Engineer: The target is a SprT family zinc-dependent metalloprotease from Pseudomonadaceae: MDRILARLEGCYQLAEQHFSRHFPRPDIELDLRGQRAGVAYLNQNLLRFNGQLYRDNADDFLLQTVPHEVAHLIAHQVYGARIRPHGREWQAVMTQLFQLPANRCHNYAVAKRRSTRYLYRCACPDHMHFTPQRHAWVRKGRQYQCRRCGDLLHFTGQQQALVV

The starting nanobody is: QVQLQESGGGLVQPGGSLRLSCAASGFTVIDYKMSWVRQAPGEGREWVSDITGFVGTTYYADSVKGRFTIARDNVKNTLYLLMDSLKSDDTAVYYCARLNPDEDGQYVFAYWGQGTQVTVSS

Predicted starting complex, target first:
């Protein structure tokens, strides 16, 4: 957290110097999950970051992900709500203020994780792997269609651990 | 409130024809993927045919291809299954279903009718 706050403050000082105005600092949360590294909530002045991706990629996360999301907040506050999220305004903040590439997405190495998959089958020779969430929906009465043959999928009774 | 009601089943001789109807209420048939699914005595449910929403592309199980036709009437808000060249192994309860995609686009059989019995015997 402290390193994220330090990098964020540096970005804000560059923006305040460049635009000759004050920018309120956002609230920060490390509770974002999944594969997204961060999300900017423009109307709430809030940044949410993925704590796992930060721990796994700390130096690059501080270098690029923190300024990426700060640039969304700055561009919104300077140019208004009618701009495109990764449009010319955001790109200018990234390249001219932060002197960073204006890449829309950033790829991190995905940490290997064990996940349970539930095996489902129809009349096709192939079977499908359902996530725990989709399997729970089936246990509540949902019935899924096979994308290949159109038939109903049923649980085989088997599950396996997969590295994702 | 979504409701589906099948009709048009009955007893028919091999080689005969039937038209099944599925009256829909609470939604517009053209907006959704619709299916016919059948269940023979002592068997699981077997998919028979689909018609896609809007464009209306049709798909059939190999066991019925060339003999059955799925159709819809948007004015009557009704799904049909036209069955020709009926065989004894087409004997089943026939259900219509409305499908909804989940957030990943995987289709769910979301609503079912009560079914209509088709019996093919000499």
């Amino acid at each position: 957290m402290d390193r994220i706050l330090a990098r964020l403050e540096g970005c804000y000082q560059l923006a305040e110097q460049h635009f000759s105005r004050h920018f309120p600092r956002p609230d920060i949360e490390l509770d974002l999950r999944g594969q997204r590294a961060g999300v900017a909530y423009l109307n709430q002045n809030l940044l949410r970051f993925n704590g796992q991706l930060y721990r796994d990629n700390a130096d690059d996360f501080l270098l690029q992900t923190v300024p990426h999301e700060v640039a969304h907040l700055i561009a919104h506050q300077v140019y208004g709500a009618r701009i495109r999220p990764h449009g010319r305004e955001w790109q200018a903040v990234m390249t001219q203020l932060f002197q960073l590439p204006a890449n829309r997405c950033h790829n991190y190495a995905v940490a290997k994780r064990r996940s349970t998959r539930y095996l489902y089958r129809c009349a096709c020779p192939d079977h499908m792997h359902f996530t725990p969430q989709r399997h729970a929906w089936v246990r509540k009465g949902r019935q899924y269609q096979c994308r290949r043959c159109g038939d109903l999928l049923h649980f085989t009774g088997q599950q396996q651990a997969l590295v994702v | 409130q979504v409701q589906l009601q099948e009709s048009g089943g009955g007893l028919v001789q091999p080689g005969g024809s039937l038209r099944l109807s599925c009256a829909a209420s609470g939604f517009t048939v053209i907006d959704y993927k619709m299916s016919w699914v059948r269940q023979a005595p002592g068997e699981g449910r077997e998919w028979v045919s689909d018609i896609t929403g809007f464009v209306g592309t049709t798909y059939y199980a190999d066991s019925v291809k060339g003999r059955f036709t799925i159709a819809r009437d948007n004015v009557k808000n009704t799904l049909y299954l036209l069955m020709d060249s009926l065989k004894s192994d087409d004997t089943a309860v026939y259900y219509c279903a409305r499908l909804n995609p989940d957030e990943d686009g995987q289709y769910v059989f979301a609503y079912w009718g009560q079914g209509t019995q088709v019996t093919v015997s000499s």

Analyst: Every structure and every effect on binding here is a computed prediction, not a measurement.

Engineer: Numbering straight along each chain, is it gain, loss or no change from F109→Q in the binder's CDR3?

Analyst: A predicted loss. F109 makes a backbone-to-backbone hydrogen bond with target Q143 and rests against Q143, Y144, Q145 and L152. With glutamine, the binder cannot be placed reliably. A polar amide is probably a poor substitute for the broad, nonpolar ring. The starting design remains the parent.

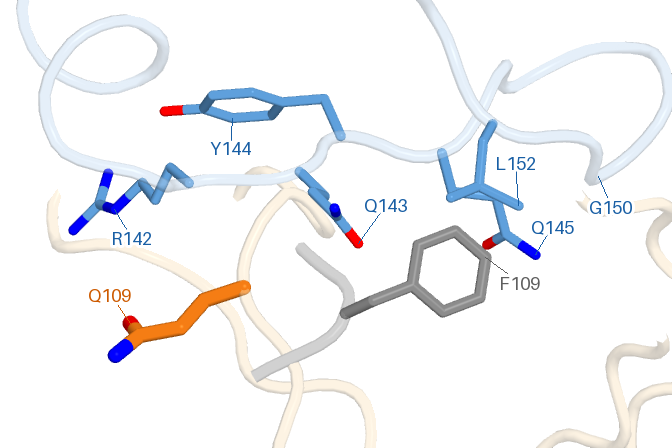
F109→Q, with the old side chain in gray, the new one in orange, and target residues including Q143, Y144, Q145 and L152 in blue. Each close-up shows one of several predicted models, with close polar atoms joined by dashes; the text counts only contacts that most of the models share.

Engineer: Is binding lost with V108→A, next door in CDR3?

Analyst: No, it's predicted to be preserved. Alanine touches target R142 and Y144 as valine does, so valine's extra methyl groups seem to add little. Binder W112 loses its hydrogen bond to target Q143 at no evident cost. With nothing gained, the parent keeps valine.

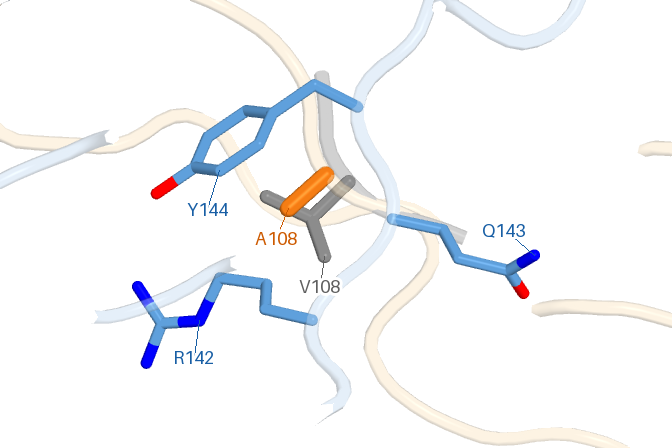
V108→A beside target R142, Q143 and Y144.

Engineer: Will F109→I let the binder engage the target more strongly?

Analyst: No, less strongly, by the prediction. The parent's contacts with target Q143 through Q145 and L152 give way to an uncertain placement. Isoleucine is nonpolar but shorter and branched, which suggests that hydrophobicity alone cannot replace the flat ring.

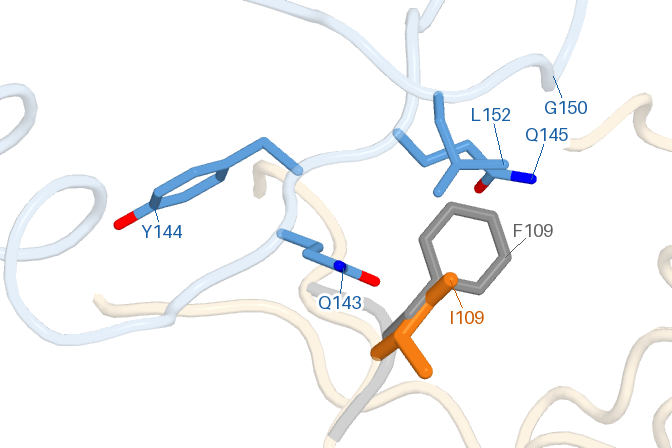
F109→I on the parent's pose, with target Q143, Y144, Q145 and L152.

Engineer: Gain, loss or no change from D50→Y in CDR2?

Analyst: No real change in predicted binding. Aspartate hydrogen-bonds to target Q145, whereas tyrosine leans on target G150. The binder shifts, and its W112 loses the hydrogen bond to target Q143. The new packing may offset the missing polar contacts, but the change is not carried forward.

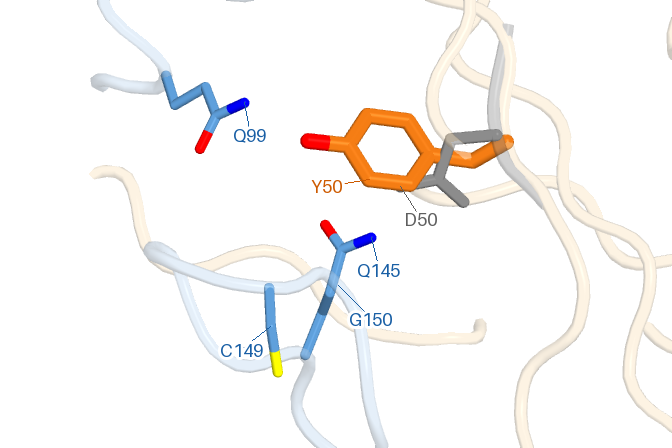
D50→Y near target Q145, C149 and G150.

Engineer: Is binding lost with D104→S in CDR3?

Analyst: No, it's expected to hold. D104 forms a salt bridge with target R134, while serine only grazes R134 and R147. That bridge seems dispensable, perhaps because binder D102 also pairs with R134. The parent stays as it is.

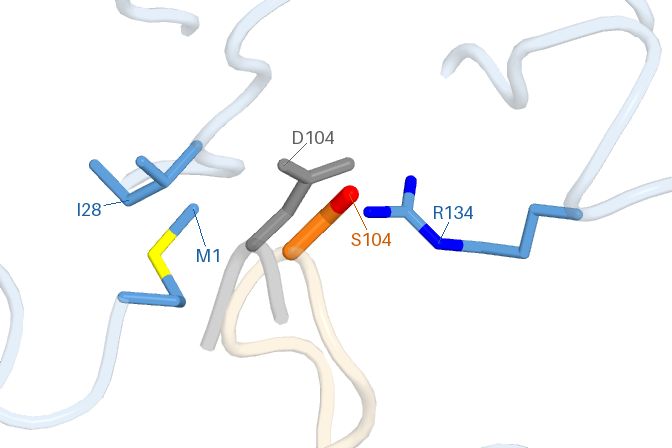
D104→S with target residues including R134.

Engineer: Will S35→T in CDR1 give a stronger hold on the target?

Analyst: No, a weaker one is predicted. Serine just brushes target Q145, and with threonine no dependable binding arrangement emerges. The added methyl group might crowd its neighbors, but so faint a contact does not explain the loss.

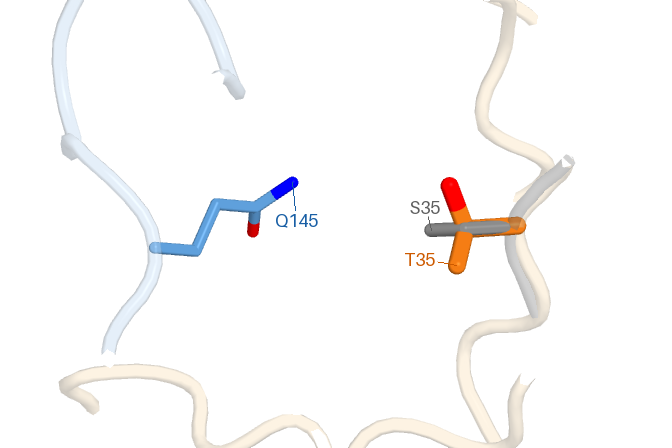
S35→T on the parent's pose, near target Q145.

Engineer: Gain, loss or no change from Y107→H in CDR3?

Analyst: A computed loss. Y107 shares a backbone hydrogen bond with target Q145, and the histidine design's position on the target is uncertain. Histidine could make the same backbone bond, so the cause may lie in how a smaller, polar ring supports the loop.

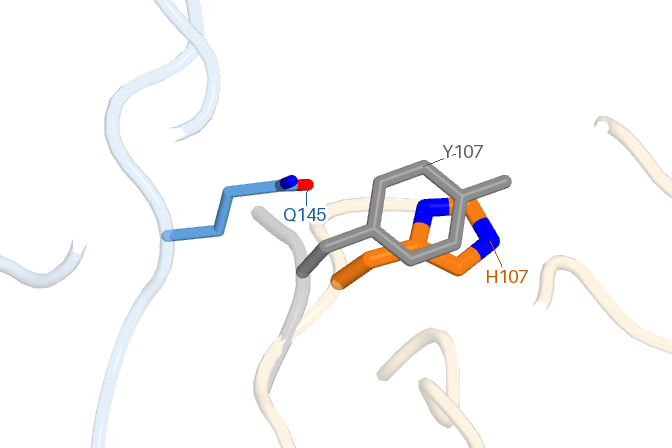
Y107→H on the parent's pose, beside target Q145.

Engineer: Is binding lost with F109→M?

Analyst: Yes, predicted binding declines. Phenylalanine covers target Q143, Y144, Q145 and L152, but methionine yields no trustworthy complex. Although similar in bulk and also nonpolar, its flexible chain probably cannot supply the rigid face of a ring.

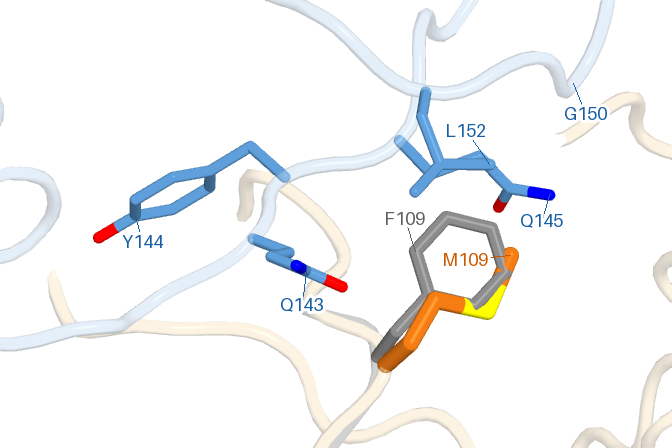
F109→M on the parent's pose, with target Q143, Y144, Q145 and L152.

Engineer: Will L99→H in CDR3 let the binder engage more strongly?

Analyst: No, less strongly, as modelled. Leucine lies against target Q145, and with histidine it is unclear where the binder sits. In the parent, binder K33 and D50 both hydrogen-bond to that same glutamine, so a polar ring might disturb a closely fitted cluster.

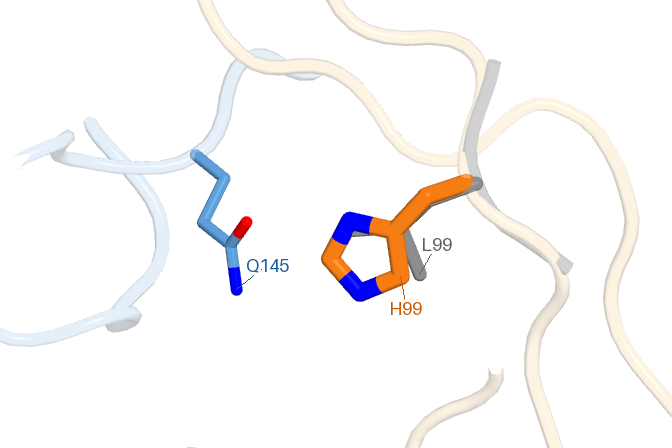
L99→H on the parent's pose, next to target Q145.

Engineer: Gain, loss or no change from V55→E in CDR2?

Analyst: A predicted gain, and this design becomes the parent. Neither valine nor glutamate makes a lasting contact with the target, so direct contacts do not account for it. A charged side chain may simply suit this spot on the binder better than a nonpolar one.

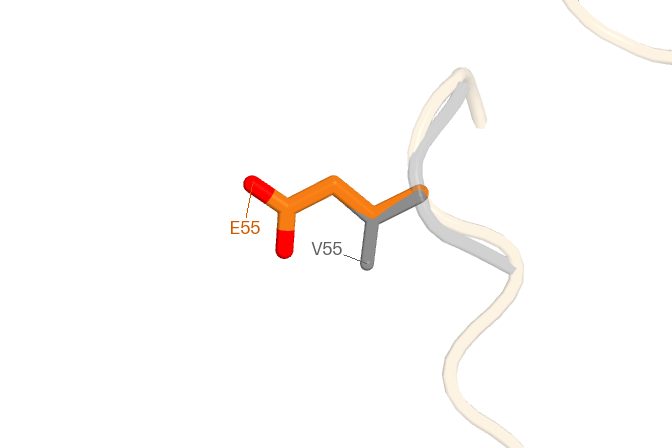
V55→E, with no target residue close enough to be drawn.

Engineer: With E55 in place, is binding lost with D102→Y in CDR3?

Analyst: Yes, it's predicted to fall sharply. In this parent, D102 forms a salt bridge with target R134 and both hydrogen-bonds to and presses against target Y144. The tyrosine design has no reliable placement. Removing the charge and adding bulk likely spoils a site suited to a compact carboxylate.

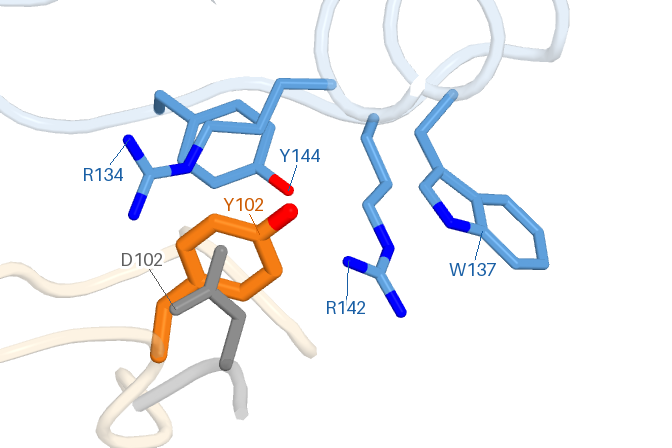
D102→Y on the parent's pose, among target R134, W137, R142 and Y144.

Engineer: Will F109→M let this parent engage the target more strongly?

Analyst: No, far less strongly, according to the prediction. F109 still spans target Q143 through Q145 and L152, and methionine again leaves the complex unsettled. Whatever binder E55 contributes, it does not appear to make up for the ring.

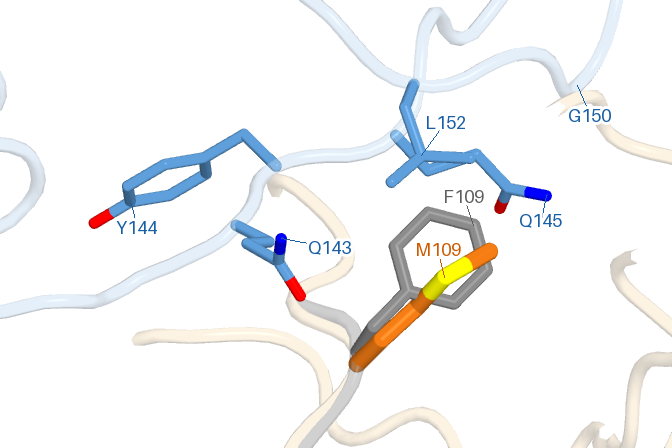
F109→M on the E55 parent's pose, with target Q143, Y144, Q145 and L152.

Engineer: Gain, loss or no change from F109→I on the same parent?

Analyst: A large predicted loss. In place of phenylalanine's fit against the target strand and L152, there is again no convincing arrangement. Both nonpolar substitutes fall short in two backgrounds, strengthening the inference that shape matters here.

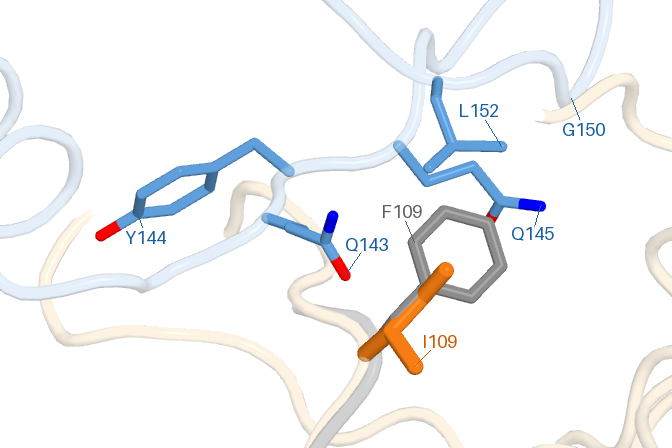
F109→I on the E55 parent's pose, with target Q143, Y144, Q145 and L152.

Engineer: Is binding lost with Q106→L in CDR3?

Analyst: No, it's predicted to improve. Glutamine lies against target R134, Y144 and R147 and hydrogen-bonds to the backbone of Q145. Leucine gives up that bond, keeps the packing, and also reaches target M128 and F130. Covering those nonpolar side chains plausibly outweighs a hydrogen bond that water could also supply. L106 joins E55 in the parent.

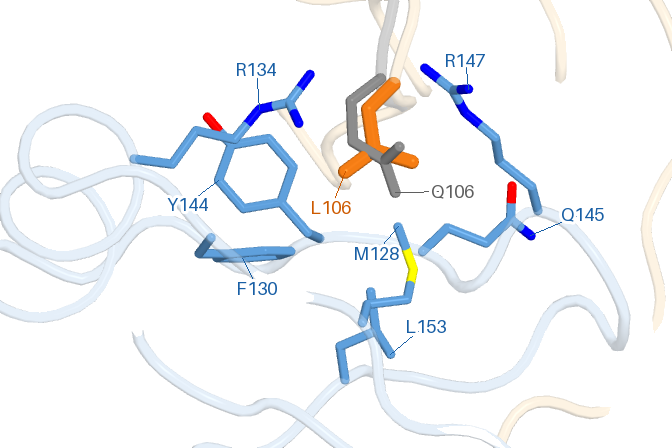
Q106→L among target M128, F130, R134, Y144, Q145 and R147.

Engineer: Will E103→P in CDR3 make the binder engage more strongly?

Analyst: No, weaker binding is expected. Glutamate has no consistent partner on the target, and proline only skims target R36, so the contacts say little. Proline may restrict the loop unfavorably right beside binder D102, or the lost negative charge may matter near the target's arginines. The parent keeps E103.

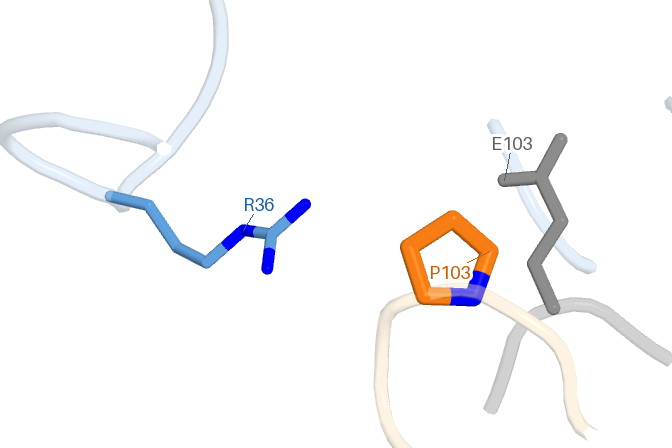
E103→P near target R36.

Engineer: Gain, loss or no change from V108→Y?

Analyst: A computed gain. Tyrosine meets the same target residues as valine, R142 and Y144, but its ring probably offers more surface to the flat guanidinium and aromatic groups. That fits the alanine result if neither small side chain covers much of them. The parent now carries Y108 as well.

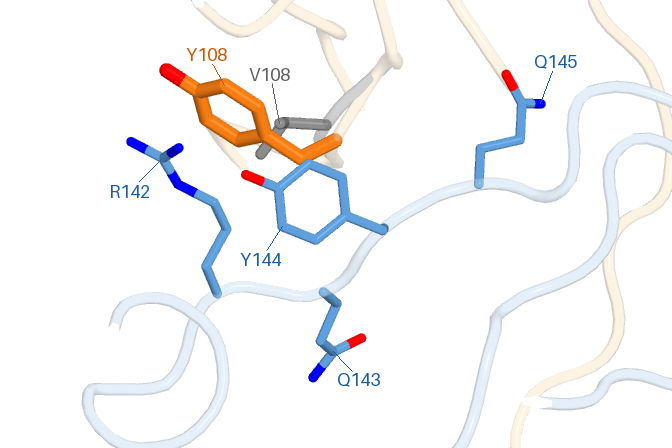
V108→Y beside target R142, Q143, Y144 and Q145.

Engineer: Is binding lost with Y107→L?

Analyst: No, it's preserved in the prediction. Leucine keeps the backbone hydrogen bond with target Q145, so a ring seems unnecessary. Histidine's loss, though on an earlier parent, may therefore reflect its polarity more than its size. Y107 stays.

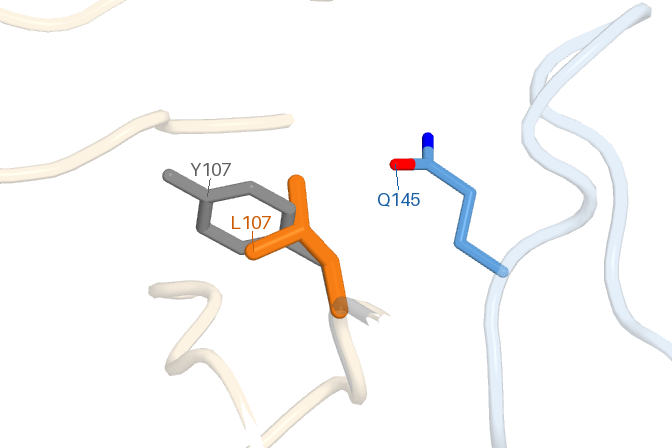
Y107→L beside target Q145.

Engineer: Will F109→S let the binder engage the target more strongly?

Analyst: No, predicted binding is far weaker. Serine retains the backbone bond with target Q143 but none of the ring's packing, and the binder moves. Its framework R45 leaves target L152, and its W47 loses a backbone hydrogen bond to target D151. Binder D104 gains a salt bridge with target R134, and binder Y108 a hydrogen bond to target R142, but these apparently cannot compensate. The parent keeps F109.

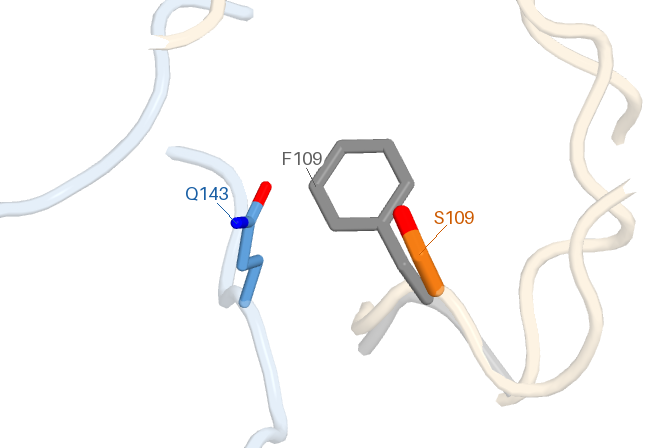
F109→S next to target Q143.

Engineer: Which design is best overall?

Analyst: The one carrying V55→E + Q106→L + V108→Y. It is predicted to bind far better than the start, with moderate confidence in the modelled interface. Its sequence is: QVQLQESGGGLVQPGGSLRLSCAASGFTVIDYKMSWVRQAPGEGREWVSDITGFEGTTYYADSVKGRFTIARDNVKNTLYLLMDSLKSDDTAVYYCARLNPDEDGLYYFAYWGQGTQVTVSS

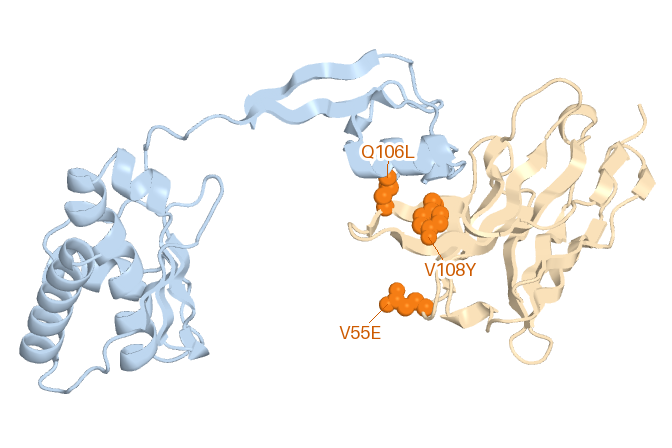
The whole final complex, with the target in pale blue, the binder in pale orange, and binder E55, L106 and Y108 as orange spheres.

Engineer: What does this target want from a binder?

Analyst: The predictions favor a CDR3 that pairs with the target's Q143 to Q145 strand through the backbones of binder positions 107 and 109. They favor phenylalanine at 109, aspartate at 102 facing target R134 and Y144, nonpolar leucine at 106 reaching target M128 and F130, and tyrosine at 108 against target R142 and Y144. Position 107 accepts tyrosine or leucine. Around these, binder K33, D50 and L99 meet target Q145, while framework R45 and W47 cover the target loop from C149 to L152. Glutamate at binder 55 helps for reasons that remain unclear.

In the binder, the predictions argue against trading F109 for a polar or nonaromatic side chain, and against tyrosine at 102, histidine at 99 or 107, proline at 103 and threonine at 35. The polar contacts of D50, D104 and W112 look more negotiable, so the priority is to keep D102 and the close packing along CDR3.